Scientist: Which surface of the target, a DUF4886 domain-containing protein from Pseudomonadota, does this 90-residue minibinder cover?

The target sequence is MIIADCSQCPIHPQLKPVFHRYARKQSEVVTAHGARPIFFMTWAYKDRPDMSAQLAEQYTLAGNDNDALVIPAGLAFAKAIARRPELEFYQPDKRHPSLIGTYLAACTTYAAVFKKSPVGNTYAAGIDPVTARFLQQTAQDTVQEYFGR

The starting binder is NLRVVIAINVFEDPDEELKDGKADYQFMFVLEKDDNMYPLSLEGIFTEKRMFRFLSKAEEIVEEGREEGLSLEEVGKKIEEAFEEEEKKQ

Folding the sequences together gives this model.
């Protein structure tokens, strides 16, 4: 089971304690049912790239504190943006992901959870094949780096 | 051998989370079978109750698809149809 959260809560001064309390409570429920909790690391707003490291820190702390698997989607965004800044990863609101951003997050989820490389998968969600391969590779690289593989 | 992961992201302003009990949910499904993946992203405004109702229906669809041996695309399309039906009830 994956625990979702609001995109700013882990780094918002008033909501950070709420984020960690909620992560603990949900993790205890999941663990009581014999499963391992999974956290989905969110990404920085388009105009706030500094959020990436801050979100990664808080999700990693929560993962360690609760013995949870963390899907490093926010770090995948940061890596993809640095590699291909011309691609659009966000909707016009600079917060919600575009199709490209969503596909990147899905590839990162696949790699982290199933421990398999997304590289070479033929389903591209209507994204051009070169871009889809780039997103697959970036997701794989992110997961390998995050988990020290 | 059909596996699924569901990631849920909530996009809400703290002030807006208090209005009518609704939030902007993004559902990211990653379906996996035989080293292939099928990602599906769905986004909508739901109450928490409707969000859990849709998830329950999606779980049923995955389980039925596993039992019937449906392809990743067939299961994904059924989930998308269930999502659209749930949206229409609002």

Colleague: It covers a largely hydrophobic patch formed by the target's strand residues I2 and F40 and a helical surface running from T102 to F114. Loops carrying C6, H96, K116, N121 and Y123 form the rim, and the binder lays three strands across the site. All the structures and binding changes here come from a model's predictions, not from measurement.

Scientist: Taking the best design so far as the parent sequence each time, is the binder predicted to bind better with P14L?

Colleague: No, about the same. Neither proline nor leucine at this binder loop position makes lasting contact with the target, so the added hydrophobic surface probably has no partner.

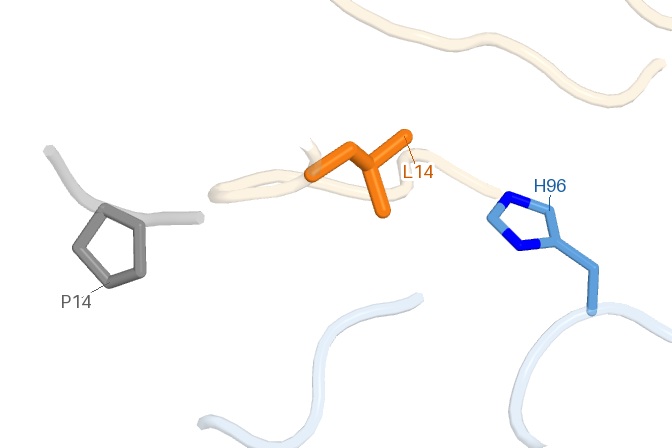
P14L near target H96, with the old binder overlaid on the new pose; close-ups show old side chains gray, new ones orange and target residues blue. In every panel, a dashed line is a polar contact in that particular model; the text follows the consensus of the predictions, so the two can differ.

Scientist: Can you tell me whether N9P improves or worsens predicted binding?

Colleague: It worsens it. N9, in the binder's first strand, grazes target A4, T42 and W43, and proline loses even that. Binder I6 and I8 move against target F40, while binder V5 leaves target V113 and F114. Proline lacks a backbone amide hydrogen and suits strands poorly, which may explain the shift.

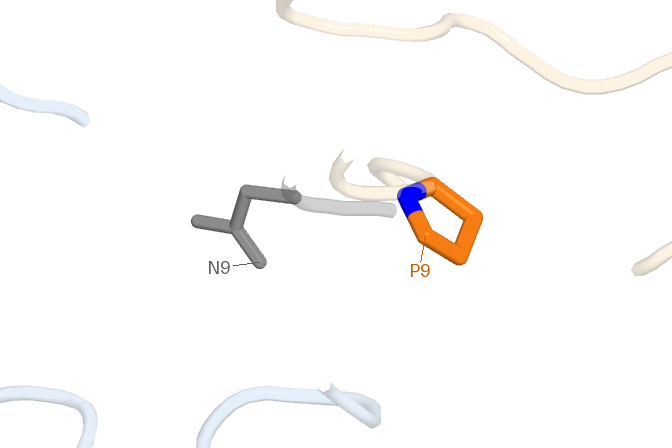
N9P, with the old binder overlaid on the new pose and no target residue close enough to draw.

Scientist: Is the E12M+E32W mutant a worse binder than the parent sequence?

Colleague: Yes, it is predicted to bind worse, and the model cannot place it reliably. In the parent sequence, the binder's loop residue E12 touches target C6, while E32 in the second strand lies against target Y110 and F114 and forms a salt bridge with K116. Tryptophan cannot supply that bridge, though either substitution could be responsible.

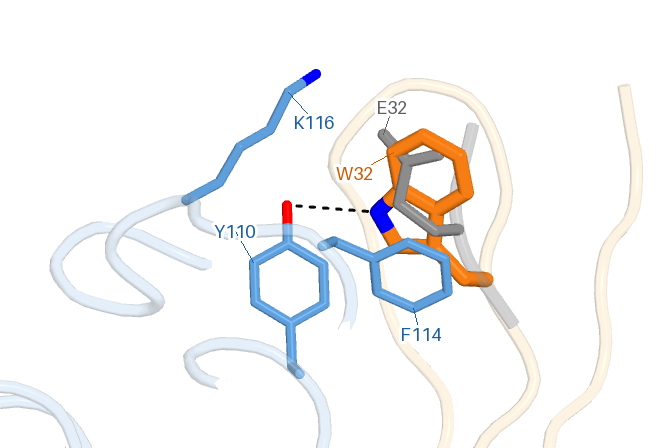
E32W with target Y110, F114 and K116.

Scientist: How does E12K alter the modelled interaction?

Colleague: It leaves it essentially unaltered. Lysine touches target C6 as glutamate does, so the sign of the charge seems unimportant here. Binder D13 gains a salt bridge with target R95, and binder P14 meets target Q8 and H12, without a net benefit.

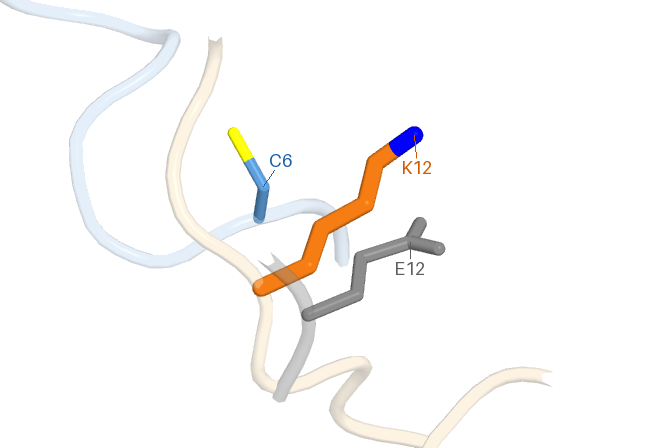
E12K beside target C6.

Scientist: After I8K+F11Q+M28P+M37I, does the binder bind more or less avidly?

Colleague: Far less avidly, the model suggests, and it offers no trustworthy complex. In the parent sequence, binder I8 skims target I2 and A4, F11 leans on target H96, and M28 covers target F40, A105 and A106. Binder M37, in the third strand, nestles among target Y103, C107, Y110 and N121. A mid-strand proline and the loss of hydrophobic side chains are plausible causes that this mutant cannot separate.

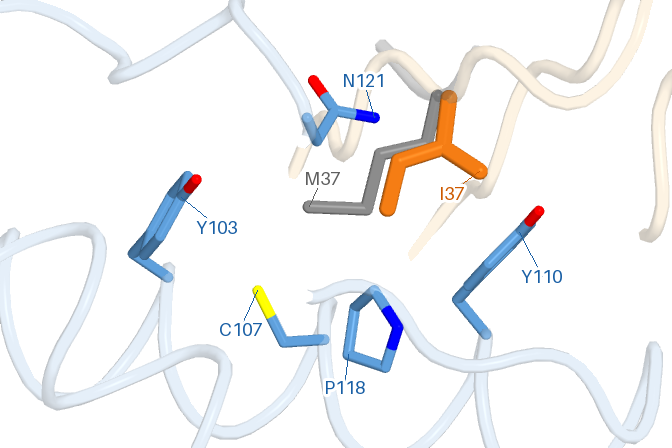
M37I with target Y103, C107, Y110, P118 and N121.

Scientist: Should the binder bind better with Y38F?

Colleague: No, the prediction is about the same. Both rings rest against target Y123 from the binder's third strand, so the hydroxyl appears dispensable.

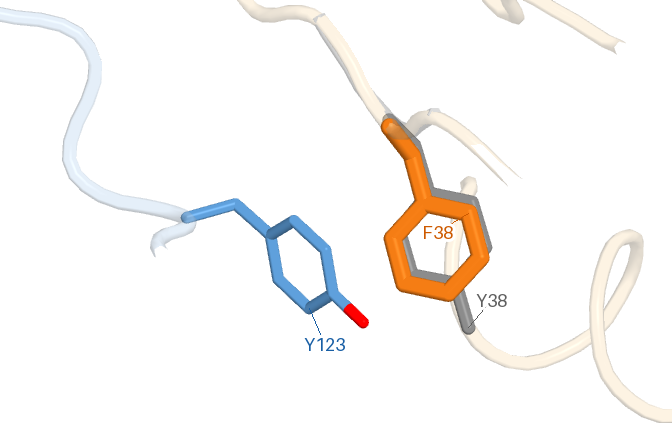
Y38F beside target Y123.

Scientist: Does F11I+E12R+V30Q+Y38L improve or worsen binding?

Colleague: It greatly worsens predicted binding, leaving the binder's placement uncertain. The substitutions remove the binder rings that meet target H96 and Y123, and reverse the charge beside target C6. They also put a polar amide where binder V30 sits against target A106, T109 and Y110. That could be costly on so hydrophobic a surface, but no substitution is isolated.

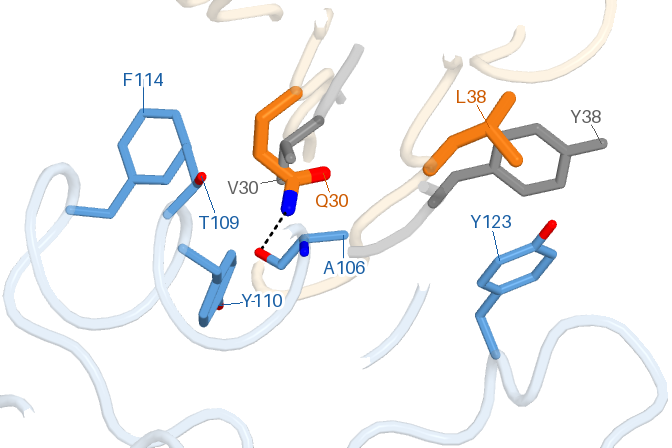
V30Q and Y38L with target A106, T109, Y110, F114 and Y123.

Scientist: Is binding expected to be worse with E12D than in the parent sequence?

Colleague: No, it is about the same. The shorter aspartate only just reaches target C6. Together with the lysine result, this suggests that the contact contributes little.

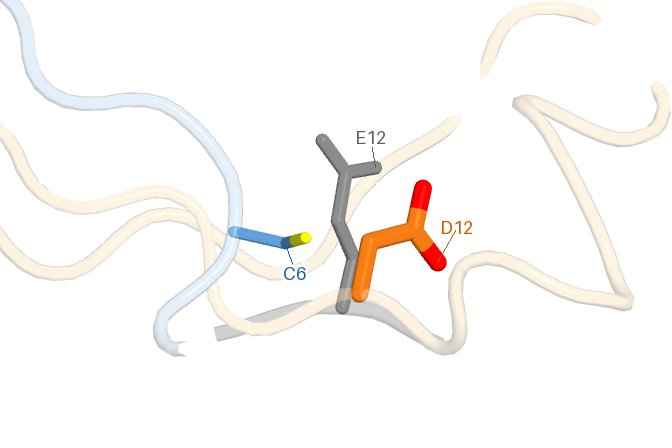
E12D beside target C6.

Scientist: What does E48R do to the interaction?

Colleague: The predicted interaction is enhanced, and this mutant becomes the parent sequence. Position 48 lies in the binder's first helix, where neither residue holds a steady contact with the target. Binder E43 now lies against target H96, but the contacts do not really explain the gain. A longer-range effect of reversing the charge is possible.

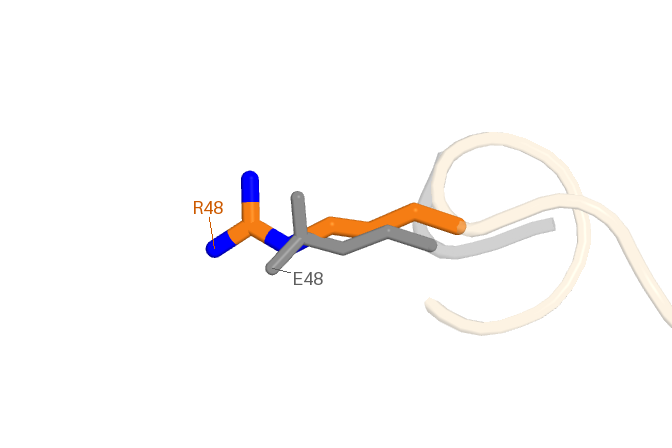
E48R, with no target residue close enough to draw.

Scientist: With N9V, is binding more or less avid?

Colleague: More avid, by the prediction, so N9V joins E48R in the parent sequence. Asparagine only brushes target T42 and W43, whereas valine settles against target F40, although binder M28 loses touch with target A106 and T109. Valine is hydrophobic and, unlike proline, favors strands, so it may both support the binder's strand and suit the aromatic ring opposite.

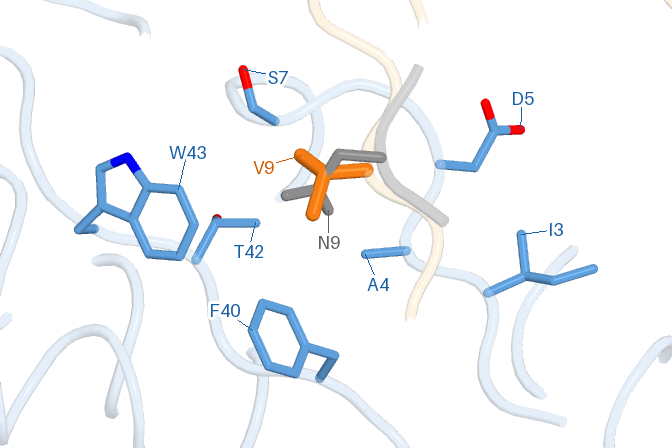
N9V with target I3, A4, D5, S7, F40, T42 and W43.

Scientist: Does the model have the binder binding better with V10N?

Colleague: No, about the same, so the parent sequence stands. Binder V10 already makes backbone hydrogen bonds with target A4 and S7 and lies against D5. Asparagine keeps these and adds hydrogen bonds to target D5 and the C6 backbone. The new bonds may merely repay the cost of taking polar groups out of water.

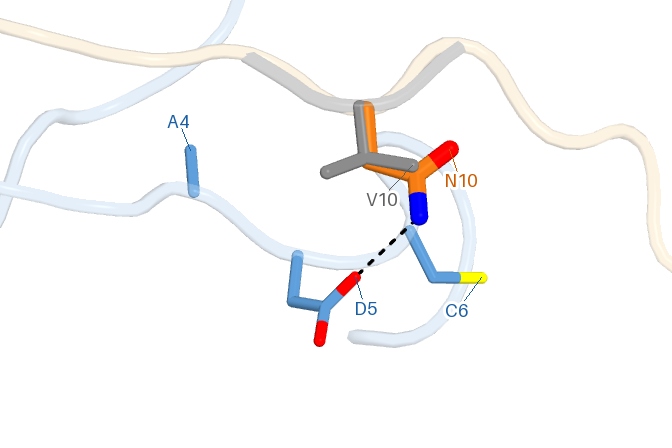
V10N with target A4, D5 and C6.

Scientist: Can you say whether R48L improves or worsens binding?

Colleague: It worsens it in the prediction. Neither residue has a stable partner on the target, yet binder I6 and I8 lose their backbone hydrogen bonds to target I2, and binder V5 pulls away from it too. Arginine outperforms both glutamate and leucine, which hints that its positive charge helps indirectly.

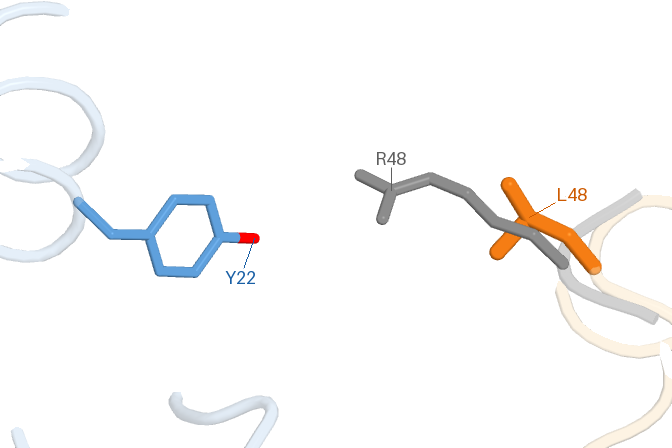
R48L with target Y22.

Scientist: Is the D24N mutant predicted to bind worse than the parent sequence?

Colleague: Yes, far worse. D24, in the binder's second strand, nestles against target H96 and hydrogen-bonds to it. Asparagine keeps a hydrogen bond but loses the close fit, and binder V10 loses its backbone bond to target S7. The two side chains are similar in size, so I infer that the negative charge matters, perhaps because target H96 adjoins the positive R95.

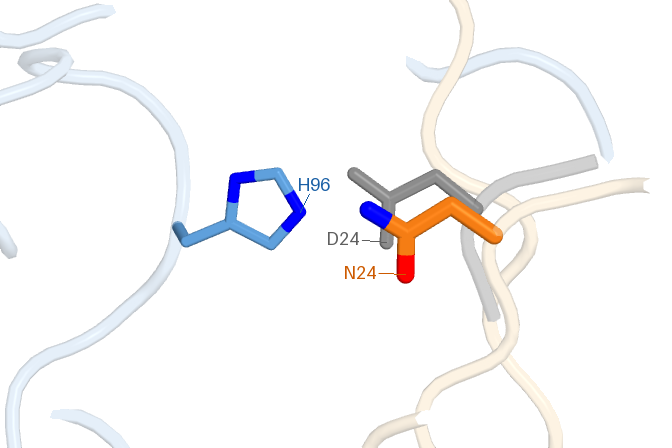
D24N beside target H96.

Scientist: How does R3S+I8V+V10N+M28L change the interaction?

Colleague: It is enhanced in the model, and all four substitutions enter the parent sequence. Binder S3 still touches target F114 but no longer puts a positive charge near target K116. Binder V8 preserves the backbone pairing with target I2 and A4, N10 adds a hydrogen bond to target D5, and L28 reaches target A106 as well as F40 and A105. Less repulsion and a better fit could both help. V10N is neutral alone, and the others are not tested singly.

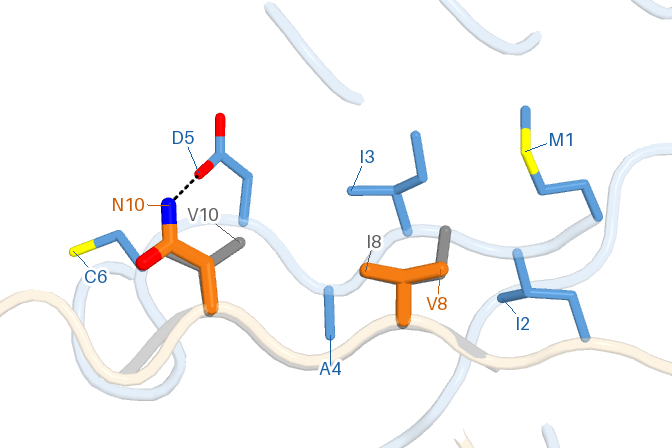
V10N and I8V with target M1, I2, I3, A4, D5 and C6.

Scientist: After I6V+P39F, does the binder hold the target more or less avidly?

Colleague: Apparently neither; predicted binding looks unchanged, and neither substitution is kept. In the binder's third strand, P39 touches only target Y103. Phenylalanine also reaches target T102, A106, Y123 and A125, and makes a backbone hydrogen bond to Y123. Meanwhile, binder V6 lacks the backbone bond that I6 makes to target I2, and binder N10 loses its bond to target D5. Gains and losses may cancel.

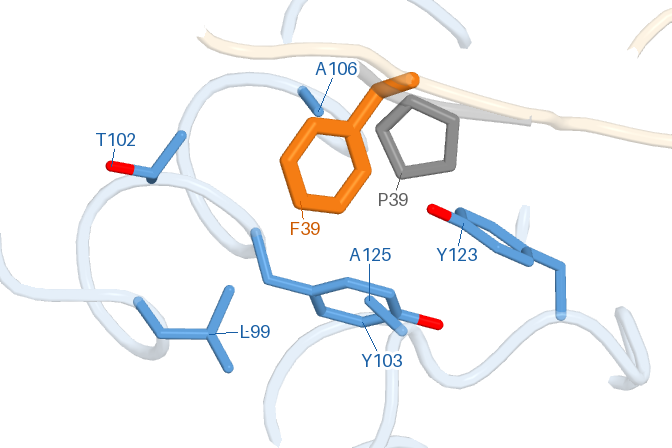
P39F with target L99, T102, Y103, A106, Y123 and A125.

Scientist: Is predicted binding better with N10Y?

Colleague: No, about the same. Tyrosine gives up the side-chain hydrogen bond to target D5 and lies against D5 and C6. The strand pairing shifts, with binder position 10 bonding to the backbone of target D5 instead of A4, and binder I6 to target M1 and I3 instead of I2. Valine, asparagine and tyrosine all pair through the backbone, which may matter more here than the side chain.

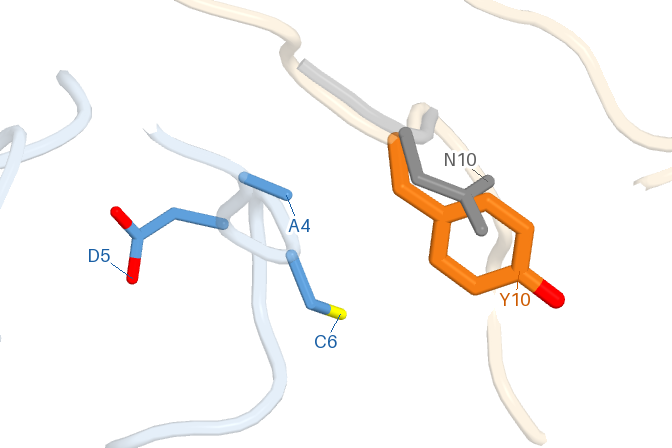
N10Y with target A4, D5 and C6.

Scientist: Would V8Q+N10R+F11N+L28Q improve or worsen binding?

Colleague: It sharply worsens modelled binding. Binder positions 6, 8 and 10 lose their backbone pairing with the target, and R10 instead hydrogen-bonds to target H96. Binder F11 sits among target W43, R95, H96 and P97, but asparagine loses those contacts. Binder Q28 only skims target F40 and A105, which leucine covers. Stripping away so much hydrophobic surface probably unseats the binder, though the blame cannot be apportioned.

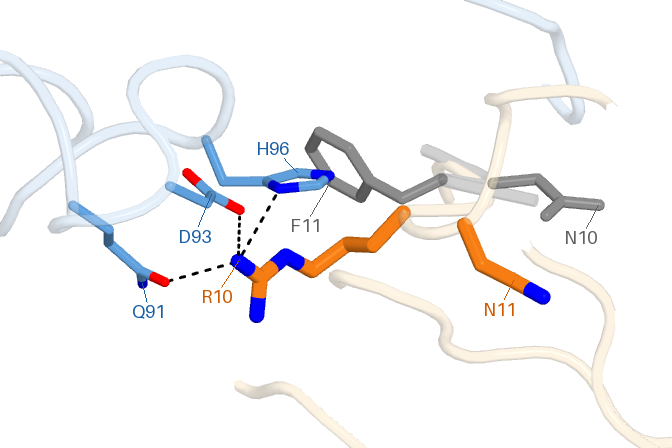
N10R and F11N with target Q91, D93 and H96, the old binder overlaid on the new pose.

Scientist: Is the binder worse after M37G than the parent sequence is?

Colleague: Yes, it is predicted to bind far worse, and no dependable arrangement emerges. Binder M37 fills the space among target Y103, C107 and Y110, and its backbone hydrogen-bonds to target N121. Glycine presumably empties that space and loosens the strand. Since this is a single substitution, it points to M37 as an anchor.

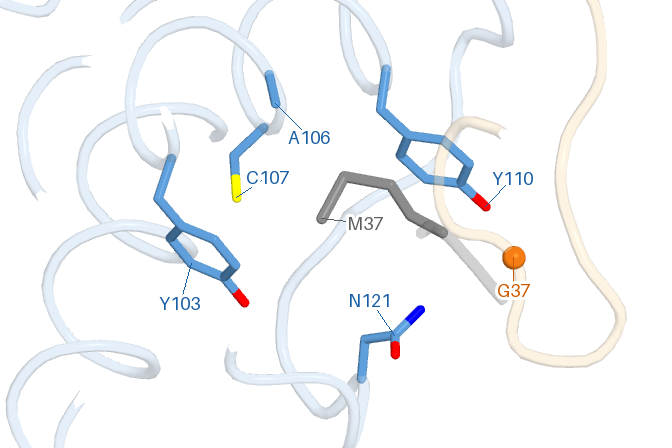
M37G with target Y103, A106, C107, Y110 and N121.

Scientist: How does D15G+P39M affect the interaction?

Colleague: The computed interaction is enhanced, and both substitutions are kept. Binder loop position 15 stays marginal, with aspartate grazing target H12 and glycine grazing target L15. Binder M39 extends beyond target Y103 to T102, A106 and Y123, and its backbone hydrogen-bonds to Y123. Binder D13 also gains a hydrogen bond to target Y45. Methionine may fill the site better than proline, but phenylalanine makes similar contacts in a neutral mutant, so the gain belongs to the pair.

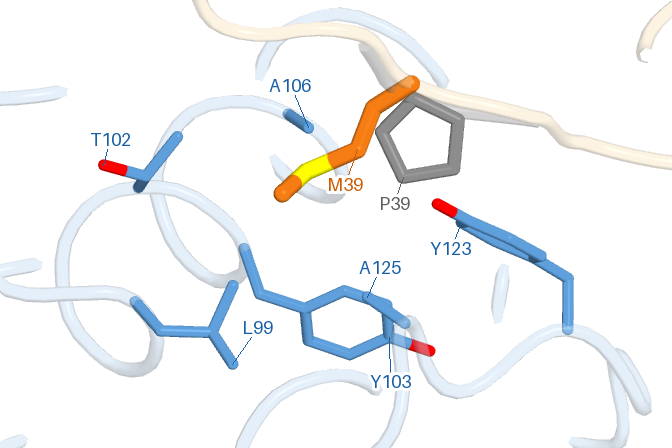
P39M with target L99, T102, Y103, A106, Y123 and A125.

Scientist: Which design is best overall?

Colleague: That one, which carries R3S+I8V+N9V+V10N+D15G+M28L+P39M+E48R. It is predicted to bind far better than the starting binder, with a confidently modelled interface. Here binder R48 forms a salt bridge with target D5, which may be why arginine is favored.

Its sequence is NLSVVIAVVNFEDPGEELKDGKADYQFLFVLEKDDNMYMLSLEGIFTRKRMFRFLSKAEEIVEEGREEGLSLEEVGKKIEEAFEEEEKKQ

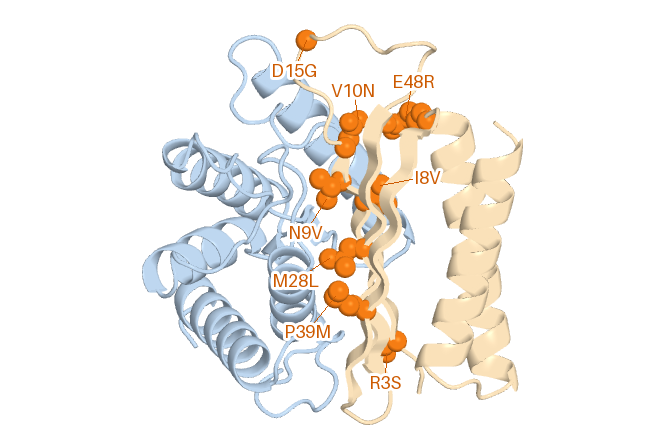
The whole final complex, with the target pale blue, the binder pale orange and side chains that differ from the start as orange spheres.

Scientist: What does this target want from a binder, then?

Colleague: The predictions favor a first strand whose positions 6, 8 and 10 pair with the target's N-terminal backbone, and a valine at 9 against target F40. They favor hydrophobic side chains at binder positions 5, 28, 30, 37 and 39 over the target's helical surface, with the clearest evidence for M37. The best design also keeps the ring of binder F11 by target W43 and P97.

Around the rim, they favor aspartate at binder position 24 facing target H96 and arginine at 48 near target D5, while binder E32 and D35 complement target K116. Binder positions 10, 12, 14 and 38 tolerate the single substitutions tried. The predictions argue against proline at 9, glycine at 37, removing the charge at 24 or 48, and making several hydrophobic contact residues polar at once.